User: The target is the resolvase HTH domain-containing protein from Caligus rogercresseyi: MSSERDRRLQVRALLDSGQTPTEIACQLGISRKTVYNVKAGGVERKVGSGGKRTLDEEEVIRAIEEDPLKSLRSHARDMGIPKSTLVDNVKKIGGRS
The starting binder is a nanobody, numbered sequentially: QVQLVESGGGLVQAGDSLTLSCAASGRTSSISSMGWFRQHPGKEREFVASIILIIDITYYADSVKGRFTISRDDVKNMVYLQMNSLKPEDTAVYYCAASRSLRRPRSAENYDYWGQGTQVTVSS

Model: All structures and effects discussed here come from computation, not experiment.

User: The binder's Ser30, in CDR1, only grazes the target's Pro68. Would S30R disrupt binding?

Model: No, it is predicted to enhance binding, and this design becomes the baseline. Arg30 hydrogen-bonds to the backbone of the target's Gly18 and packs against Thr20. The longer side chain probably helps by reaching a loop that serine cannot.

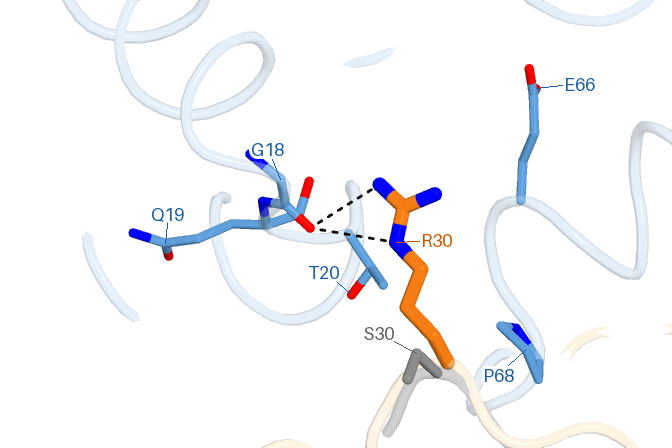
S30R near the target's Gly18 and Thr20, with the old side chain gray, the new one orange and target residues blue. Dashes in these pictures mark polar contacts in a single prediction; the description keeps to bonds found in a majority of the models.

User: The binder's Ser29 hydrogen-bonds to the target's Glu23 and touches Leu69. Its Leu102, in CDR3, lies against Ile61, Ile64, Glu65 and Val90. Is complex formation favoured or disfavoured by S29A/L102R?

Model: Strongly disfavoured in the prediction, with no reliable pose. Alanine cannot keep the side-chain hydrogen bond, and arginine brings charge to a largely hydrophobic patch. Either could be responsible.

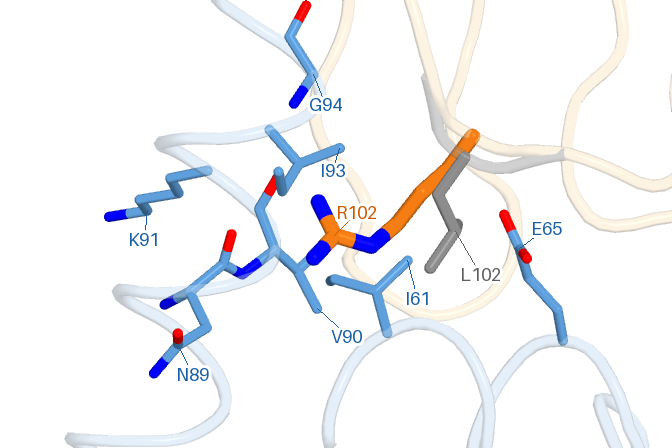
L102R overlaid on the baseline pose, near the target's Ile61, Glu65 and Val90.

User: Is S29N/I57E an improvement over the baseline? It replaces that same serine and the binder's Ile57, in CDR2, which rests on the target's Lys91.

Model: Yes, a predicted improvement, and both mutations carry forward. Asn29 keeps only the Leu69 contact, while Glu57 still rests on Lys91. The binder's Arg30 and Ile52 gain contacts with the target's Glu66 and Val90, respectively. Glutamate may suit the positive lysine, although no salt bridge appears and neither mutation is tested alone.

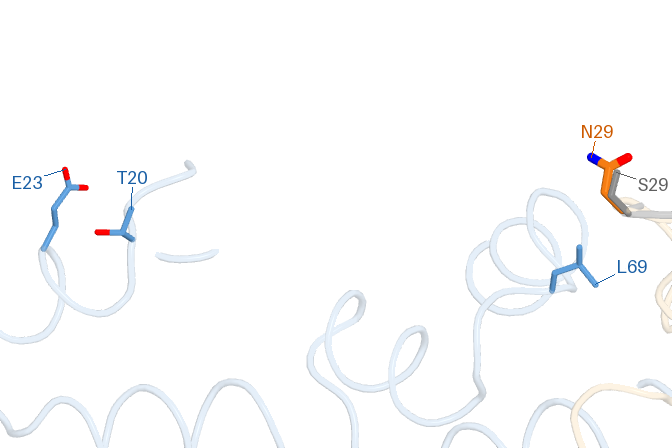
S29N beside the target's Thr20, Glu23 and Leu69.

User: The binder's Ser32 just brushes the target's Glu65 and Pro68. Does S32D impair binding?

Model: Yes, predicted binding is severely impaired, and no convincing pose emerges. Aspartate would put a negative charge beside Glu65, possibly in too little space.

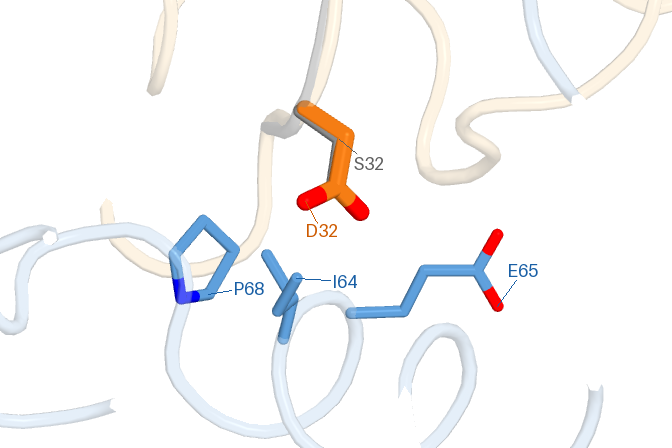
S32D overlaid on the baseline pose, near the target's Glu65 and Pro68.

User: The binder's Asn29 touches the target's Leu69, and its Ser101 hydrogen-bonds to Glu65. Would N29Y/S101G disrupt binding?

Model: Yes, binding is expected to weaken. Tyr29 keeps the Leu69 contact, but Gly101 hardly reaches Glu65, and the binder's Arg30 leaves Glu66. Losing the serine's hydrogen bond is a plausible cause, though tyrosine may contribute.

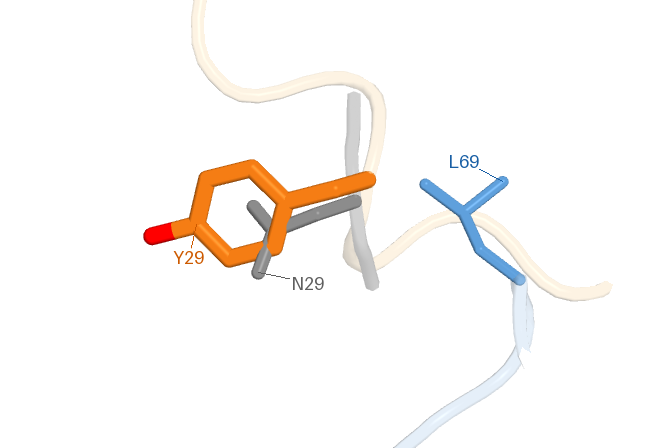
N29Y next to the target's Leu69.

User: The binder's Glu57 rests on the target's Lys91, and its Arg103 sits near the similarly charged Arg96. Is complex formation favoured by E57Q/R103G?

Model: It is predicted to be disfavoured. Gln57 stays on Lys91, and Gly103 makes only faint contact with Glu65 and Ile93. The binder's Asn29 gains a hydrogen bond to Glu23, while Arg30 loses Glu66. Any relief from repulsion may be outweighed by removing two charges that complement nearby target residues.

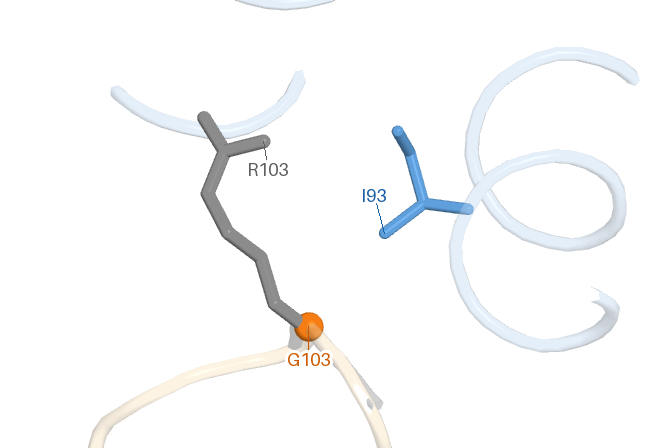
R103G near the target's Ile93.

User: Is E57N/S101Y an improvement? These binder positions currently touch the target's Lys91 and hydrogen-bond to Glu65, respectively.

Model: No, it is a large step backward in the prediction. Asn57 still meets Lys91, but Tyr101 lies against Glu65 without a hydrogen bond. The binder's Arg106 also shifts its backbone partner from the target's Gly95 to Gly94. The bulky ring may displace CDR3, though the lost charge at 57 could matter too.

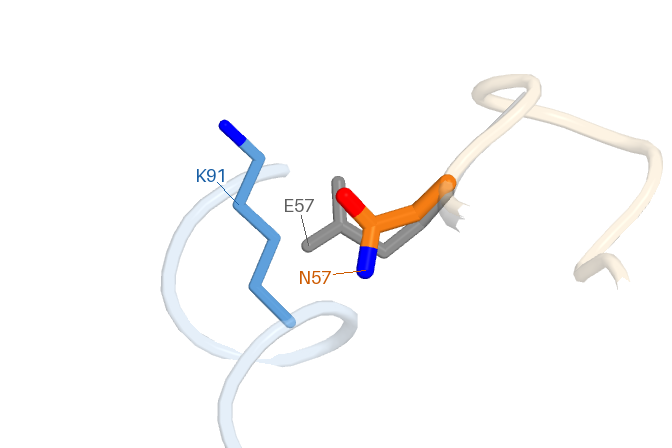
E57N beside the target's Lys91.

User: Does E57Y/R103M impair binding? It again replaces the binder's glutamate on the target's Lys91 and its arginine near Arg96.

Model: Yes, modelled binding falls sharply. Tyr57 packs on Lys91 and Met103 on Ile93. CDR1 gains backbone partners in the target's Ser17 and Gly18, but the contacts with Glu66 from Arg30 and with Val90 from Ile52 disappear. Hydrophobic packing seems a poor substitute for one or both charges.

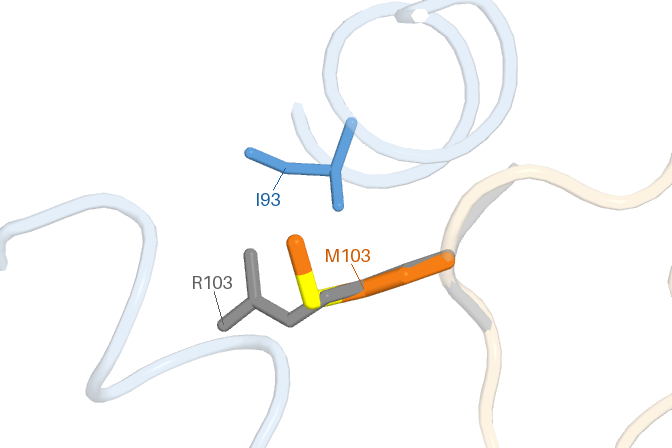
R103M beside the target's Ile93.

User: The binder's Ile54, in CDR2, nestles against the target's Ile64 and Leu72. Would I54N disrupt binding?

Model: Yes, drastically, according to the prediction, which yields no dependable pose. Asparagine is similar in size but polar, and these hydrophobic side chains offer it no hydrogen bonds. This single mutation suggests that position 54 is a hydrophobic anchor.

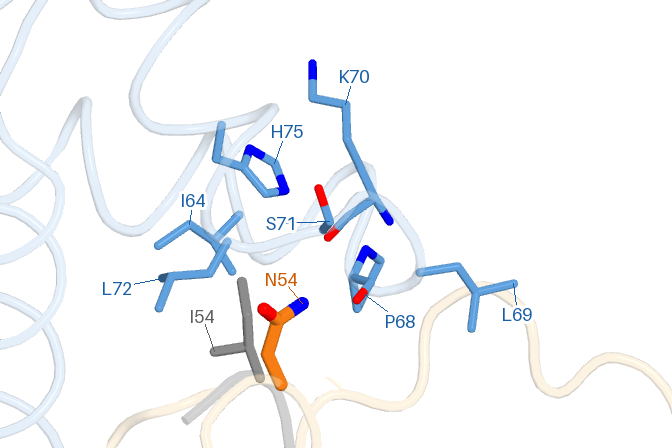
I54N overlaid on the baseline pose, near the target's Ile64 and Leu72.

User: The binder's Ile52 contacts the target's Val90, and Arg103 remains near Arg96. Is complex formation favoured or disfavoured by I52L/R103K?

Model: Favoured in the prediction, making this the new baseline. Leu52 only skims Val90 and Gly94, but Lys103 forms a salt bridge with the target's Glu58 and packs on Ile93. The binder's Asn29 also gains hydrogen bonds to Glu23 and the Gly18 backbone. Trading a repulsive neighbour for an attractive one is a likely explanation, although lysine's effect is not isolated.

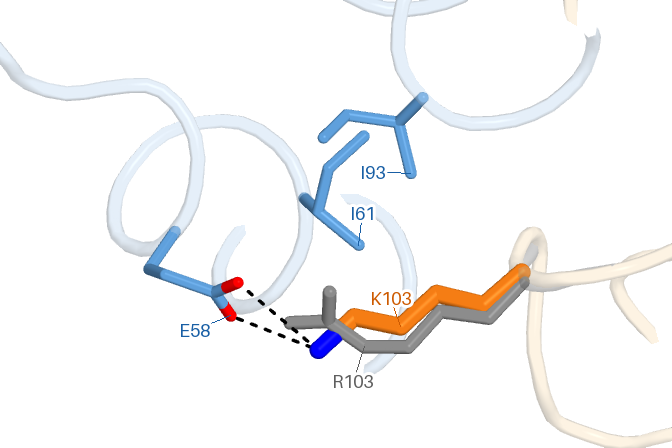
R103K with the target's Glu58, Ile61 and Ile93.

User: The binder's Asn29 and Arg30 now both engage the target's Gly18 and Thr20, with Asn29 also bonding to Glu23 and Arg30 salt-bridging Glu66. Is N29S/R30S an improvement?

Model: No, it is a predicted step backward. Ser29 bonds to Glu23 and touches Leu69, while Ser30 merely grazes Pro68. Both serines appear too short to hold the Gly18 loop, consistent with the earlier gain from S30R.

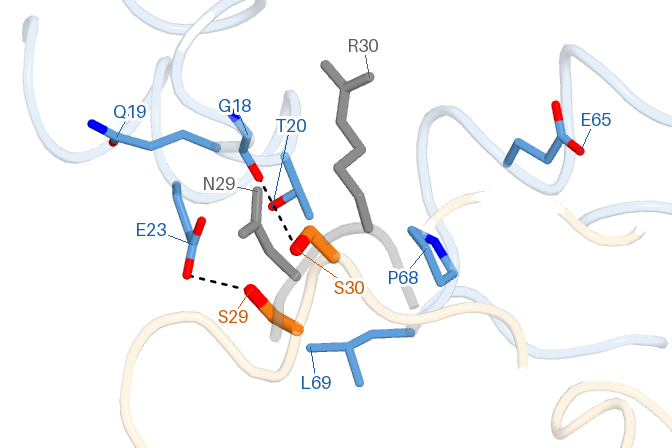
N29S/R30S near the target's Gly18, Thr20, Glu23 and Pro68.

User: Does S101N impair binding? The binder's serine still hydrogen-bonds to the target's Glu65.

Model: Yes, the computed loss is large. Asn101 scarcely contacts Glu65. Asparagine can donate hydrogen bonds, but this site probably needs the shorter reach and geometry of a hydroxyl.

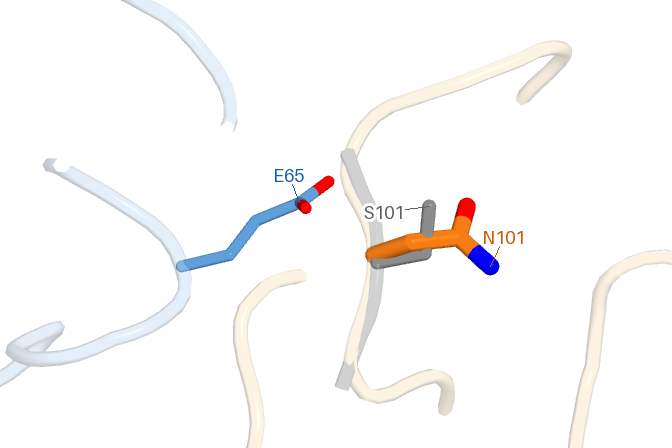
S101N beside the target's Glu65.

User: Would N29K/S101T disrupt binding? The binder's Asn29 bonds to the target's Gly18 and Glu23, and its Ser101 to Glu65.

Model: Yes, binding is predicted to weaken. Thr101 preserves the bond to Glu65, whereas Lys29 packs against Glu23 and Leu69 with neither of asparagine's hydrogen bonds. That loss may explain the result, but threonine's extra methyl could also carry a cost.

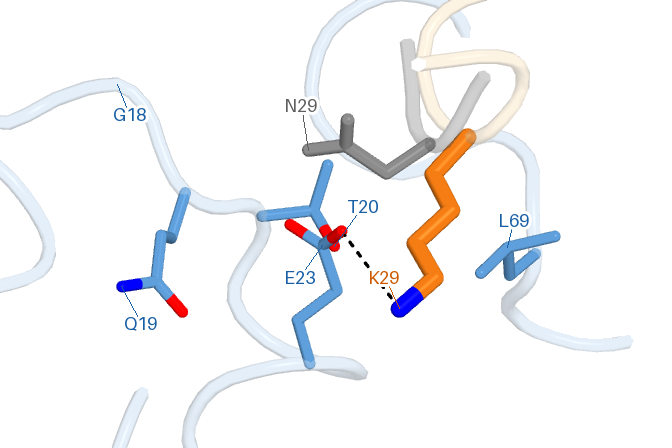
N29K near the target's Gly18, Glu23 and Leu69.

User: The binder's Ile31 brushes the target's Pro68. Its Leu102 packs on Ile61, Ile64 and Glu65, with a backbone hydrogen bond to Glu65. Is complex formation favoured by I31Q/L102F?

Model: It is heavily disfavoured in the model. Gln31 has no stable target contact. Phe102 reaches Ile61, Ile64, Val90 and Ile93 but loses Glu65, and the binder's Asn29 lets go of Gly18 and Thr20. The ring may shift the backbone out of bonding position, though glutamine could also unsettle CDR1.

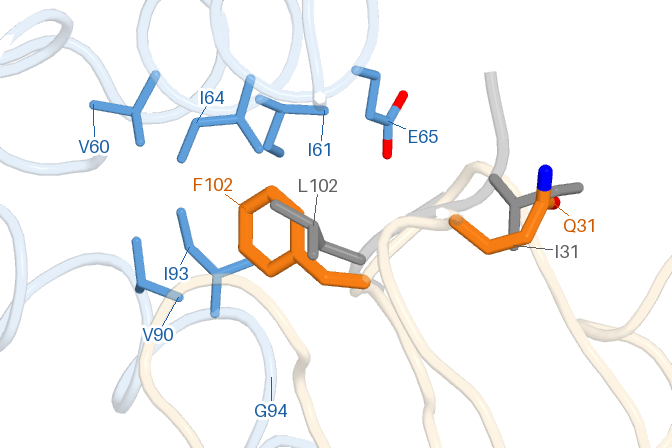
I31Q/L102F with the target's Ile61, Ile64, Glu65 and Val90.

User: The binder's Ile31 and Ser32 both lightly touch the target's Pro68, and Ser32 also brushes Glu65. Is I31Y/S32A an improvement?

Model: No, the prediction is far worse. Tyr31 still only grazes Pro68, and Ala32 makes no lasting contact. Their own contacts explain little, but neighbouring Asn29 loses its hydrogen bonds to the target's Gly18 and Glu23, suggesting that one or both positions shape CDR1.

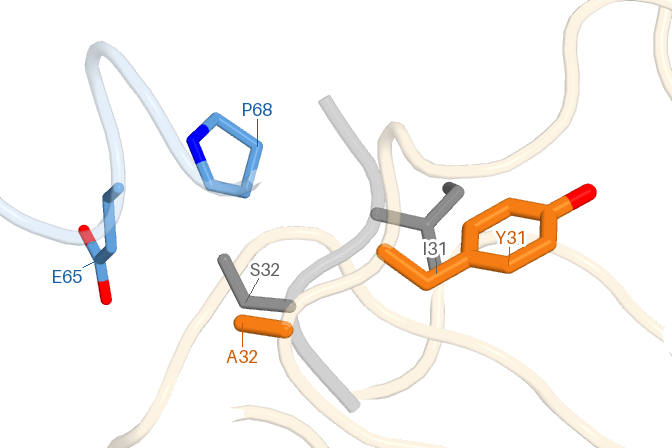
I31Y/S32A near the target's Glu65 and Pro68.

User: Does S32K/Y59I impair binding? The binder's Ser32 sits by the target's Glu65 and Pro68, and its Tyr59, in CDR2, covers Gly94 and Gly95.

Model: Yes, predicted binding suffers badly, with no credible pose. Lysine may be too large here despite complementing Glu65, and isoleucine lacks the flat ring that can lie over glycines. Their effects cannot be separated.

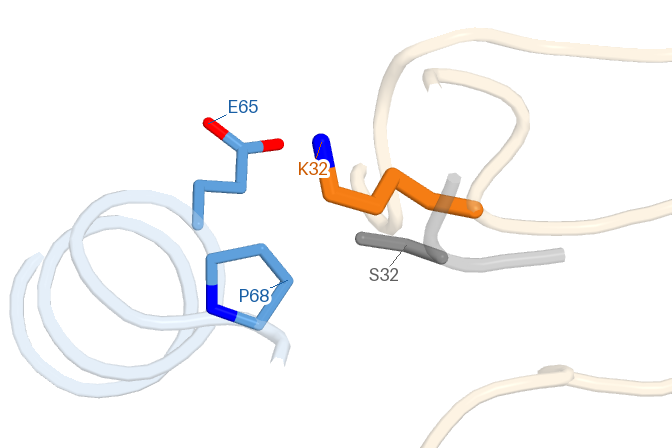
S32K near the target's Glu65 and Pro68.

User: The binder's Arg27, in CDR1, hydrogen-bonds to the backbone of the target's Ser17, and Leu102 rests on Ile61, Ile64 and Glu65. Would R27N/L102K disrupt binding?

Model: Yes, severe disruption is predicted, again without a trustworthy pose. As with L102R, a charge enters the hydrophobic patch, making it a reasonable suspect. Asn27 may also fall short of Ser17.

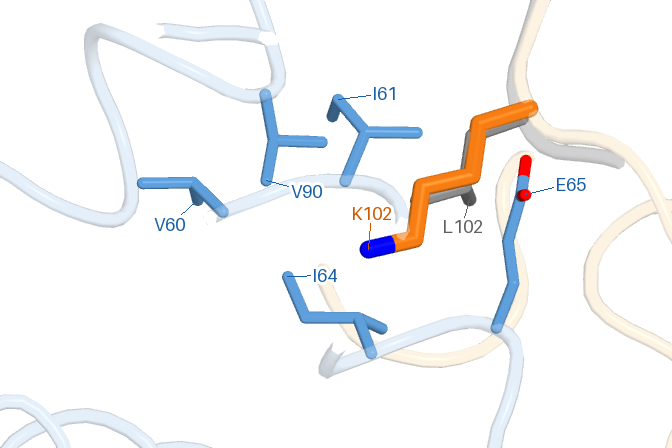
L102K overlaid on the baseline pose, near the target's Ile61, Ile64 and Glu65.

User: Which design is best overall?

Model: The one carrying S29N/S30R/I52L/I57E/R103K: QVQLVESGGGLVQAGDSLTLSCAASGRTNRISSMGWFRQHPGKEREFVASILLIIDETYYADSVKGRFTISRDDVKNMVYLQMNSLKPEDTAVYYCAASRSLKRPRSAENYDYWGQGTQVTVSS
It is predicted to bind far better than the start, with moderate confidence in the modelled interface.

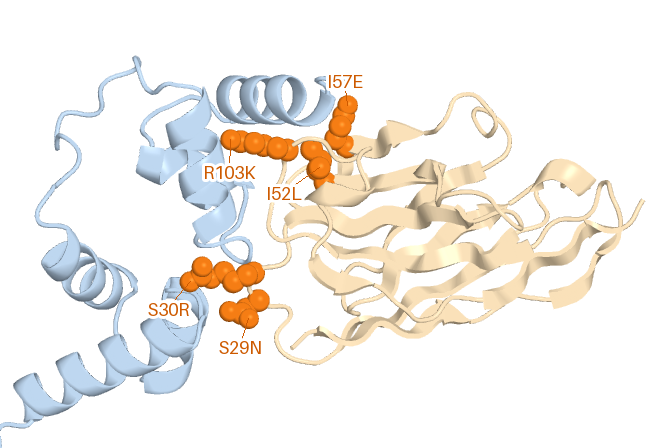
The final complex, with the target pale blue, the binder pale orange and the mutated side chains as orange spheres.

User: What does this target want from a binder?

Model: The predictions favour an aliphatic core, with the binder's Ile54, Ile55 and Leu102 covering the target's Ile61, Ile64, Leu72, Val87 and Val90. Beside it, the target's Glu65 takes hydrogen bonds from the binder's small Ser101 and the backbone of Leu102, while Tyr59 covers the target's Gly94 and Gly95.

Around the edge, they favour polar partners on the binder: Asn29 and Arg30 for the target's Gly18 loop, Glu23 and Glu66, Lys103 for Glu58, and, less certainly, Glu57 beside Lys91.

They argue against asparagine at binder positions 54 or 101 and aspartate at 32. Paired mutations also caution against charge or an aromatic ring at 102, uncharged residues at 103, and altering Ile31 or Ser32, however slight their contacts look.